Designing a minibinder for a bacterial cupin domain

This site on a bacterial cupin domain-containing protein mixes aromatic and aliphatic side chains with carboxylates, histidines and accessible backbone groups. A binder has to cover the greasy surface without stranding the polar groups, which need new partners once water is displaced.

The target sequence: MPIDLRTTYLLLENDGDALELPVSDDFWQQLMSDNPQDAKAQRLATSDGRLVSGFEMSADWDHWENHPAGDEVLILVSGEMTILLEEETGVREWRLGPGSTCVIPRGVWHTAKIPLPCQLIAITPGRGTRHRALSGDPTSRGGA

The starting 69-residue minibinder: MKKFTPEEVEKMAKDFDRFDERYEERGGELSKKAKATVKKFLKKGNLGAIRKNPLLRKILILILWAVKR

A model of the two together, with the target as the first chain:
Amino acid sequence: MPIDLRTTYLLLENDGDALELPVSDDFWQQLMSDNPQDAKAQRLATSDGRLVSGFEMSADWDHWENHPAGDEVLILVSGEMTILLEEETGVREWRLGPGSTCVIPRGVWHTAKIPLPCQLIAITPGRGTRHRALSGDPTSRGGA
Amino acid sequence: MKKFTPEEVEKMAKDFDRFDERYEERGGELSKKAKATVKKFLKKGNLGAIRKNPLLRKILILILWAVKR
């Protein structure tokens, strides 16, 4: 049965399974719970796999993100998106248009600007992911 | 869209505080605005605006992984 990645995510397990995660209000309640009782929420929490998710984004990101467990694949279906990668010497920019794909290397802090509303598919190894709040323009000496 | 009881809201807010504390222990940081947004909609008894905020939705689903032991 076809799914809409904006409302149903896929957990890709290392054994080759693809588990459908309908992200309903009840599922979000379970995700926010200190001890979730839903089997799919529990399986996500303990998985070493990757999450396939879809988003419609129209505003610049307000956090940096870092995935120590592996590479993140970002697929831009429509619109425009600029990926900003924090390097020791400064911020690298990757501009994405429709049909573009990029691989965010493991352990690299990244964020995004959204010059035009876009449809994004992310394939994310979520274990150990960290965020850092963004308080200014990420292109101004963010790497120092 | 589900509406939560006042008791469910109070529990979810307490669960979120513990979650955020463990997330900070693992080196994670949510902005003050993001935390306020999560708590504001929990106090309203619904999650619709969180569901409609795509970056916050991406962040929140990944937090569950971040606090796994």

Every structure and outcome here reflects a computed view of the interface, and none comes from an experiment. The binder starts with its fourth helix lying across the site, while helices 1 and 3 and nearby loops add contacts. Each round applies one or more replacements to the baseline, the best design so far, and only an improvement is carried forward.

1. Q: What impact does S31T have on binding strength? A: Predicted strength decreases. This binder loop residue keeps its backbone hydrogen bond to target H63, and as threonine it also rests against target H63, A133 and D137. New contacts appear along the target's tail, while binder K2 loses its hydrogen bond to target D25. The contacts do not clearly explain the decline.

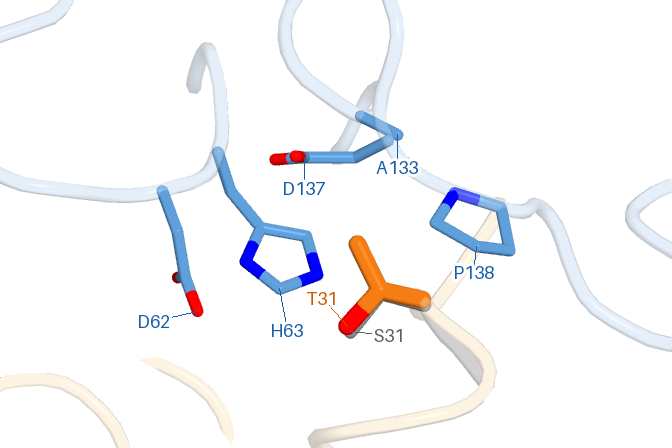
S31T, with the old side chain in gray, the new one in orange, and target residues including H63, A133 and D137 in blue. Each close-up shows one of several predicted models, with close polar atoms joined by dashes; the text counts only contacts that most of the models share.

2. Q: What does K68H do to the interaction? A: It is predicted to loosen it. Near the end of binder helix 4, either side chain lies against target A45, and histidine adds a hydrogen bond to the backbone of target L31. That bond may not repay the loss of lysine's charge or flexibility.

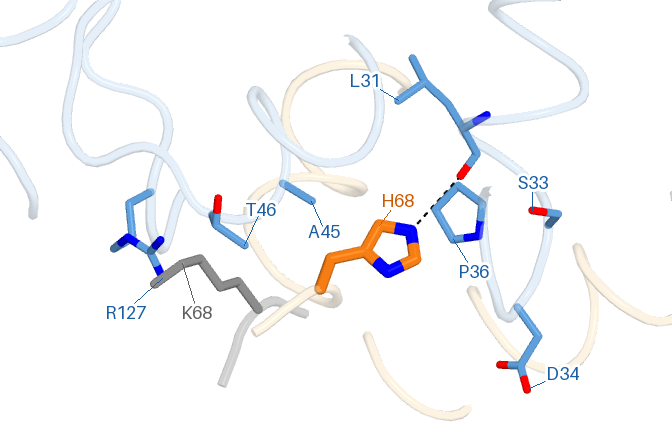
K68H beside target L31, S33 and A45.

3. Q: Would K2H, E8M and I61K together leave this design worse at holding the target, or better? A: Far worse, by prediction, with no reliable placement on the target. In the baseline, binder K2 pairs with target D26, E8 in helix 1 grazes target Q29, and I61 in helix 4 nestles among target Y9, W28, L31, L44 and L51. Burying a charge there is the likeliest problem, although the replacements are not tested separately.

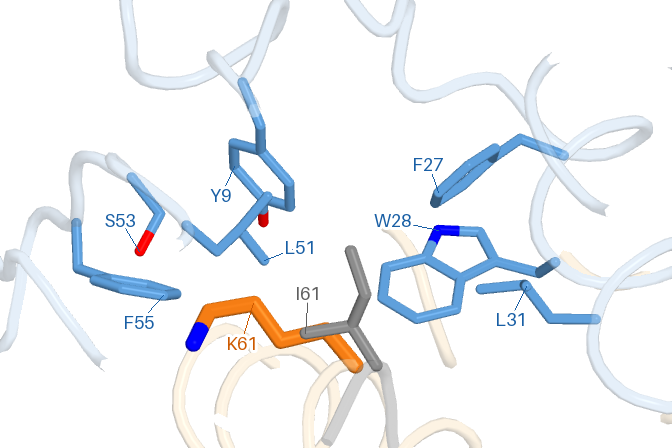
I61K among target Y9, W28, L31 and L51.

4. Q: Do E8N, F16R and I61R weaken or strengthen the binder's grip? A: They greatly weaken the predicted grip, leaving the bound arrangement uncertain. Binder E8 and F16, in helix 1, originally just brush target Q29 and M32. This variant again puts a positive charge at position 61, suggesting a pocket that resists charge, though losing F16 could also disturb the binder's fold.

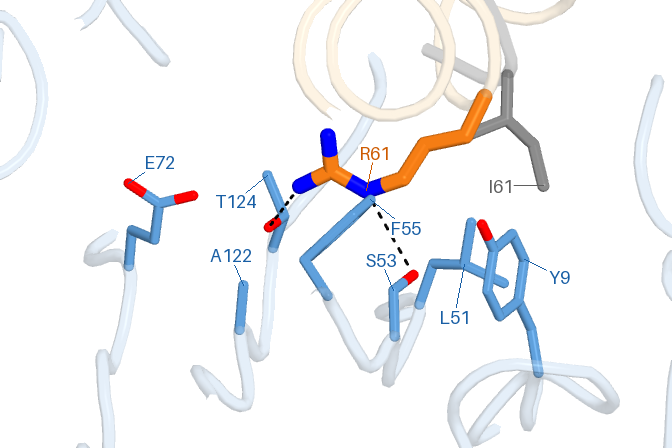
I61R with target Y9, L51, F55 and E72.

5. Q: Relative to the baseline, is K2Q a tighter or a looser binder? A: Looser, as modelled. Near the binder's amino terminus, K2 forms a salt bridge with target D26 and a backbone hydrogen bond to target D25. Glutamine makes no lasting contact, plausibly because a neutral amide is less drawn to this acidic patch.

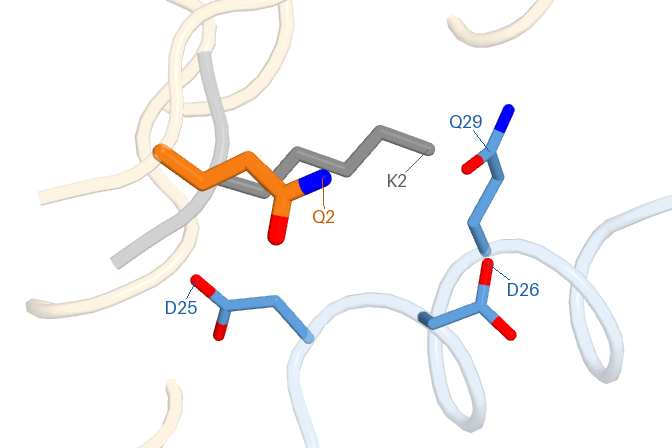
K2Q near target D25, D26 and Q29.

6. Q: How do R18E, R26Y and L62Y affect binding strength? A: Predicted strength falls sharply, and no dependable complex emerges. In binder helix 1, R18 originally pairs with target D34 and R26 skims target R130; in helix 4, L62 fits against target T124 and T129. Charge repulsion at position 18 and crowding at 62 are both reasonable suspects.

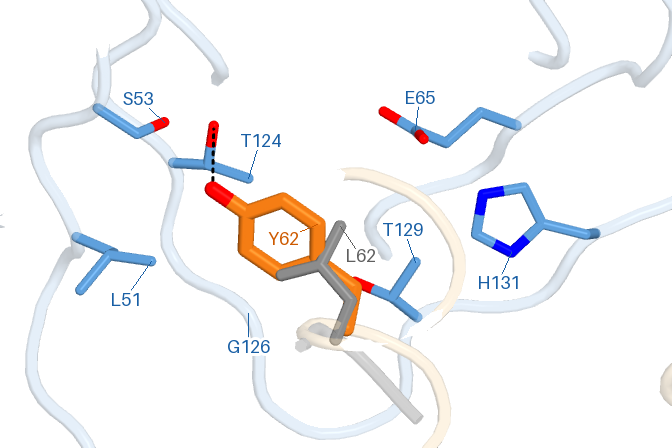
L62Y with target T124, T129 and H131.

7. Q: What happens to the interaction with R51P? A: It loosens in the prediction. In binder helix 3, a salt bridge to target D25 gives way to proline lying against target W28, and binder K2 and R18 lose their salt bridges too. Proline cannot donate a hydrogen bond and may distort the helix, so lost charge need not be the cause.

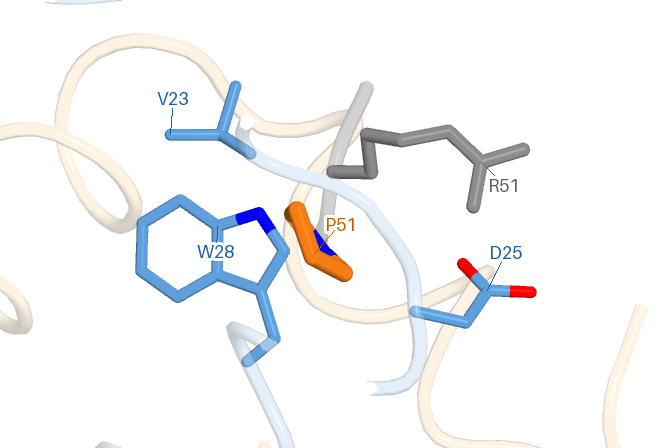
R51P beside target V23, D25 and W28.

8. Q: Would the binder fare better or worse with L30I, I59T and I61V? A: Predicted binding is worse. Binder loop position 30 loses its faint contact with target H63, while T59 in helix 4 still meets target H63 and H131. Binder V61 keeps target W28 and L51 and gains F27, but gives up Y9, L31 and L44. A less complete fit may contribute, though no single replacement can be blamed.

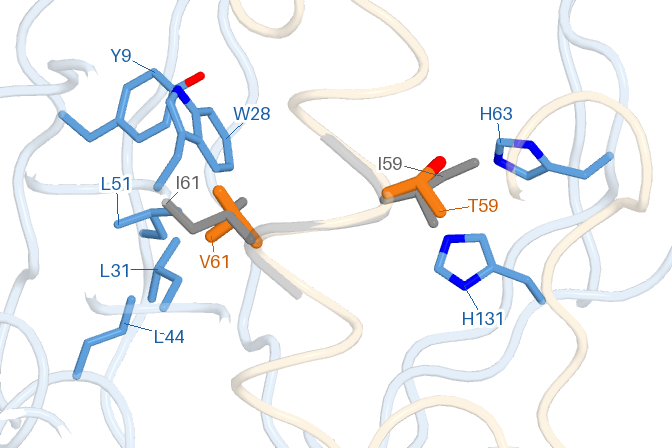
I61V and I59T with target Y9, W28, L51, H63 and H131.

9. Q: Does G28L strengthen or weaken the grip? A: It weakens the computed grip considerably. This binder loop position hardly reaches the target with either residue. However, binder Y23 loses contact with target R130, and binder E29 loses its hydrogen bond to the backbone of target A133. Glycine may allow a turn that positions these neighbors.

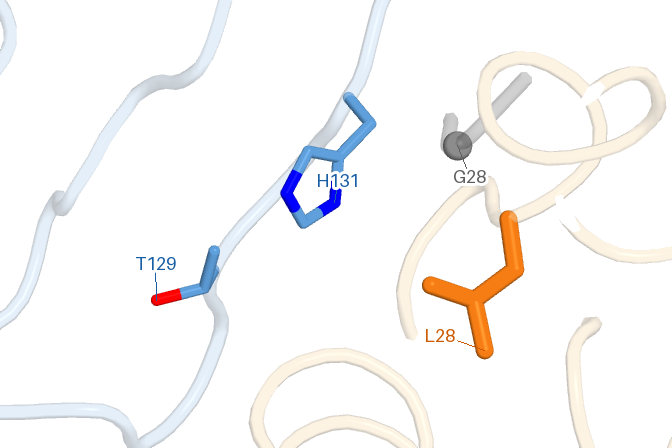
G28L near target T129 and H131.

10. Q: Is the variant with F4L, R57Y and L62Q tighter or looser than the baseline? A: Much looser, by prediction. Near the binder's amino terminus, L4 retains little contact with target Q29. In helix 4, Y57 touches target Y9, V23 and W28 but lacks arginine's hydrogen bond to Y9, while Q62 only skims target T124 and T129, where leucine fits closely. Any of these losses could matter.

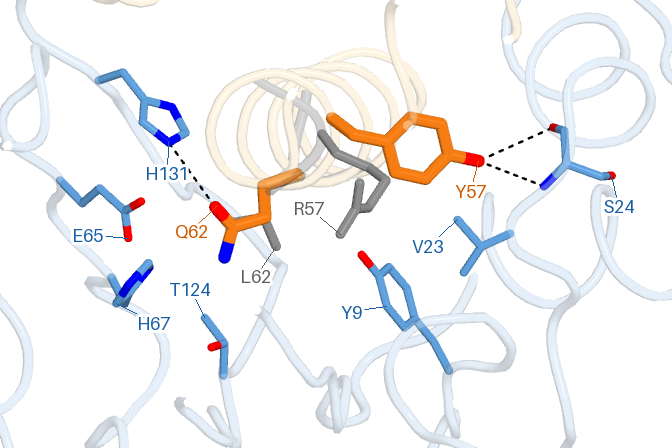
R57Y and L62Q with target Y9, V23, E65 and T124.

11. Q: What is the effect of R57T, K58L and K68Q on binding strength? A: Expected strength drops steeply, and the binder has no convincing position on the target. All three remove positive charge from helix 4. Binder K58 normally lies along target F55 and W61 and forms salt bridges with target E65 and E72. Leucine cannot satisfy those carboxylates, a likely cost alongside removing binder R57, the partner of target Y9.

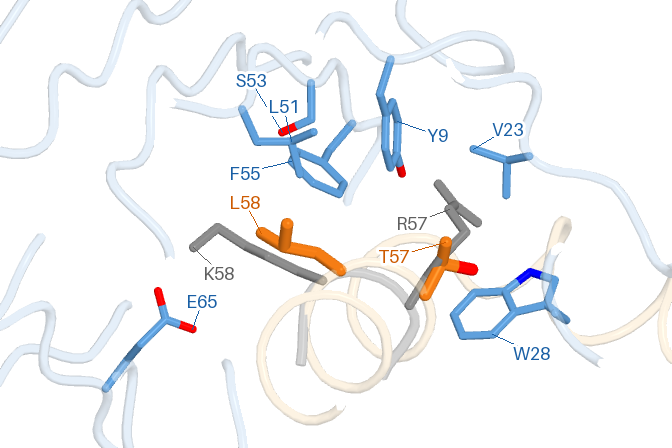
K58L and R57T with target Y9, W28, F55 and E65.

12. Q: What does L55K do to the interaction? A: It loosens the modelled interaction substantially. This helix 4 position still touches target W61 and gains a salt bridge to target E65, but binder P54 loses contact with target E56 and M57. Perhaps stripping water from lysine costs more than the bridge returns, especially as binder K58 already pairs with that carboxylate.

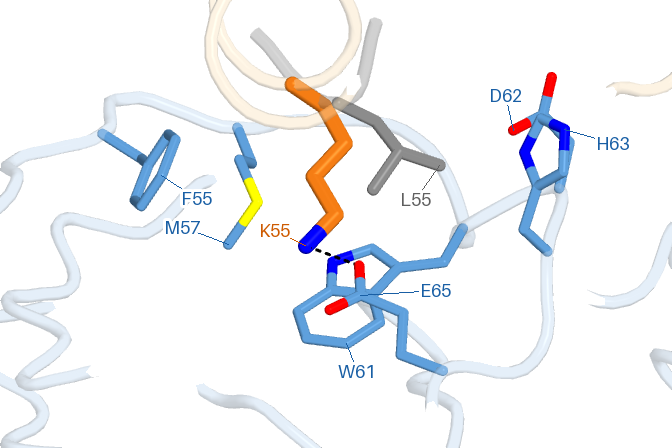
L55K beside target M57, W61 and E65.

13. Q: Would A34N, K58R and W65M make a better or a worse binder? A: A worse one, as computed. Binder position 34 in helix 2 stays peripheral, and R58 keeps lysine's partners. In helix 4, M65 retains target L44, L51 and G126, but loses tryptophan's contacts with target L11, S47, G49 and R50 and its hydrogen bonds to the target backbone. The missing ring may matter, though its effect is not isolated.

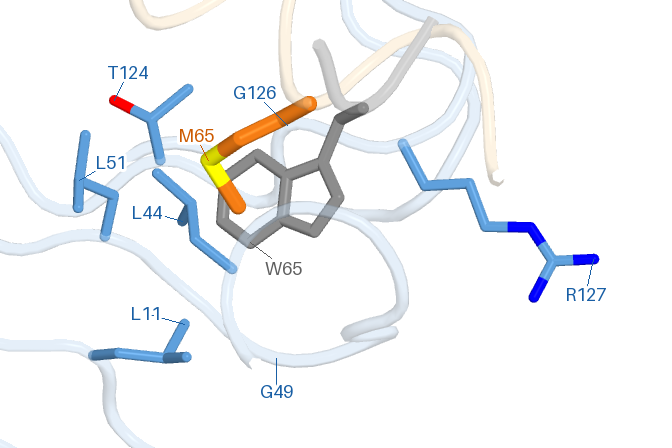
W65M among target L11, L44, L51 and G126.

14. Q: Is the grip weakened or strengthened by G27P, E29A and A34G? A: Greatly weakened in the prediction, with no trustworthy bound structure. Binder G27 and A34 scarcely meet the target in the baseline, whereas loop residue E29 hydrogen-bonds to the backbone of target H131 and A133. Proline might reshape that loop, alanine trims its contact surface, and glycine might destabilize helix 2.

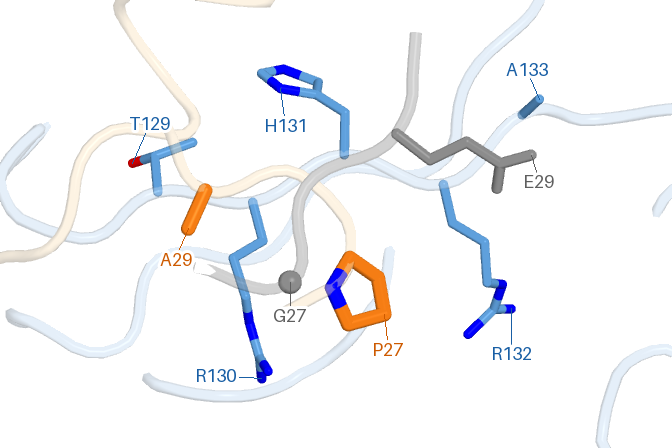
E29A and G27P, laid onto the baseline's pose, beside target R130, H131 and A133.

15. Q: Compared with the baseline, does K58R alone bind more tightly or more loosely? A: More loosely, by prediction. Arginine preserves the contacts with target F55 and W61 and the salt bridges to target E65 and E72. Elsewhere, binder P54 slips off target M57, and binder E29 sits less closely against target A133. The broader charged group may shift the fit.

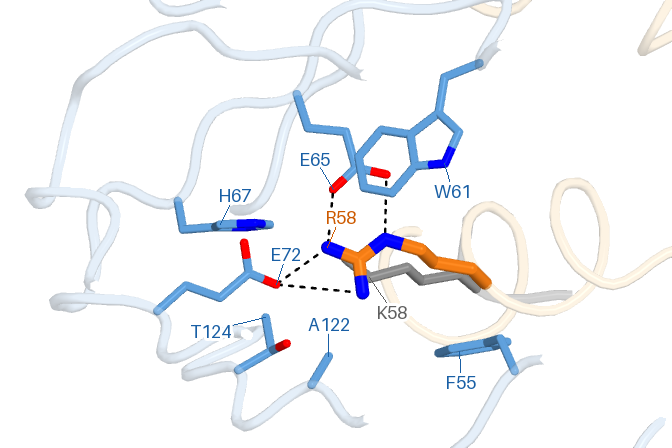
K58R among target F55, W61, E65 and E72.

16. Q: How does binding strength respond to L42I, I59T and I61T? A: Predicted strength increases, and all three enter the baseline. Binder I42 in helix 2 now grazes target M32, as binder F16 settles against that methionine. Binder T59 keeps its contact with target H131, while T61 trades isoleucine's broad nonpolar contacts for contact with target F27 and a hydrogen bond to target W28. A small, neutral hydroxyl may suit the polar groups on this pocket's aromatic rings, but the gain belongs to the combination.

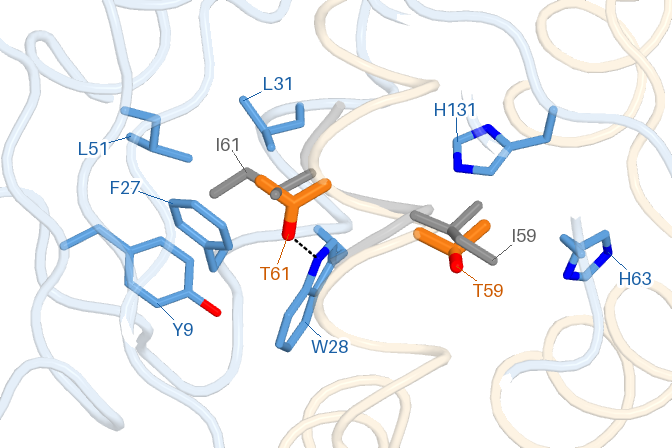
I61T and I59T with target F27, W28, H63 and H131.

17. Q: What does R51N do to the interaction? A: It tightens the predicted interaction and joins the baseline. Before the replacement, binder R51 spreads over target V23, D25 and W28, bonding to the backbone of V23 and S24 and pairing with D25. Asparagine keeps the bond to target V23 and adds one to target W28, while the backbone of binder G48 takes up target D25. A compact amide may let helix 3 sit more comfortably, even without the salt bridge.

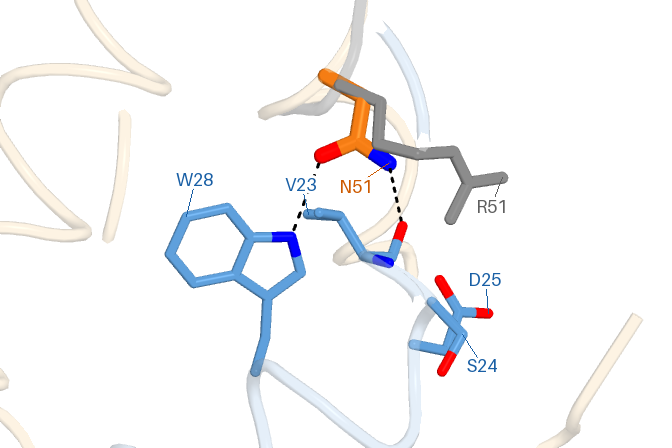
R51N beside target V23, S24, D25 and W28.

18. Q: With G27Q, would the binder be worse at engaging the target, or better? A: Worse, as modelled, so glycine stays. This binder loop position goes from brushing target R130 to resting on target G128, but binder T59 loses the hydrogen bond to target H63 that it makes in the current baseline. Changing the loop's shape may disturb the fit nearby.

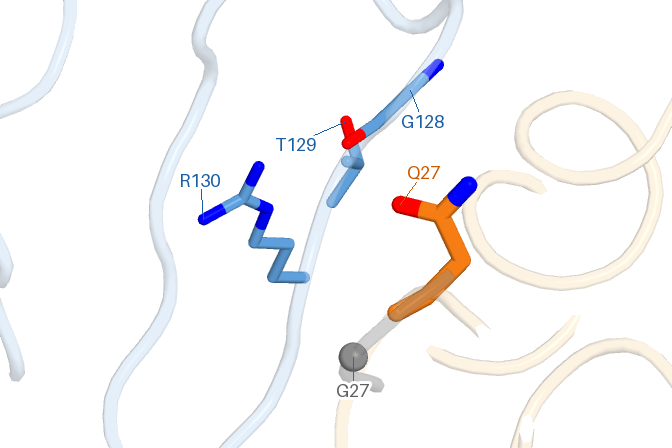
G27Q near target G128, T129 and R130.

19. Q: Do R26K, T59I and R69S strengthen or weaken the grip? A: They weaken the predicted grip and are not kept. Binder position 26 remains marginal. Binder I59 touches target H63 and H131 but lacks threonine's hydrogen bond to H63. At the binder's end, S69 removes a close approach of like charges with target R127, along with most of that contact. The lost hydroxyl is one possible cause.

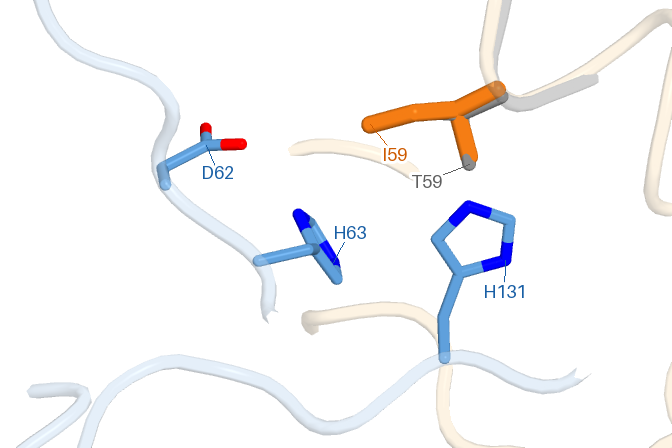
T59I beside target D62, H63 and H131.

The best design overall is the baseline from round 17, carrying L42I, R51N, I59T and I61T. It is predicted to bind far better than the starting design, and its interface is modelled with confidence.

Its sequence: MKKFTPEEVEKMAKDFDRFDERYEERGGELSKKAKATVKKFIKKGNLGAINKNPLLRKTLTLILWAVKR

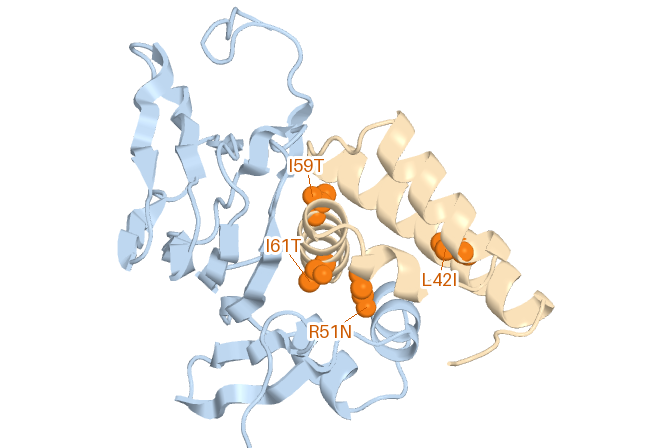
The whole final complex, with the target in pale blue, the binder in pale orange, and side chains that differ from the start as orange spheres.

What does this target want from a binder? The predictions favor an interface built around helix 4, with leucine at binder positions 55 and 62 and tryptophan at 65 covering target W61, T124 and the pocket around L44 and L51. They favor lysine at binder position 58, even over arginine, facing target E65 and E72, and arginine at 57 bonding to target Y9. The evidence for positions 57, 62 and 65 comes only from combined replacements.

The predictions also favor compact, neutral hydrogen-bonding side chains at binder positions 51, 59 and 61. In the final model, N51 bonds to target V23 and W28, T59 to target H63, and T61 now to target Y9, though only asparagine's benefit is isolated. Around them, binder F16 and I42 help cover target M32, binder R18 and R22 pair with target D34, and binder Y23 and E29 hold the target strand around H131. Glycine is preferred at binder positions 27 and 28, serine at 31, and lysine at 68. Lysine also fares better than glutamine at 2, although its contacts fade in the final design.

The predictions argue against lysine at binder position 55, proline at 51 and bulk in place of the loop glycines, and probably against positive charge at 61. An extra contact or salt bridge is no assurance of tighter predicted binding, so judge each replacement by what happens across the whole interface.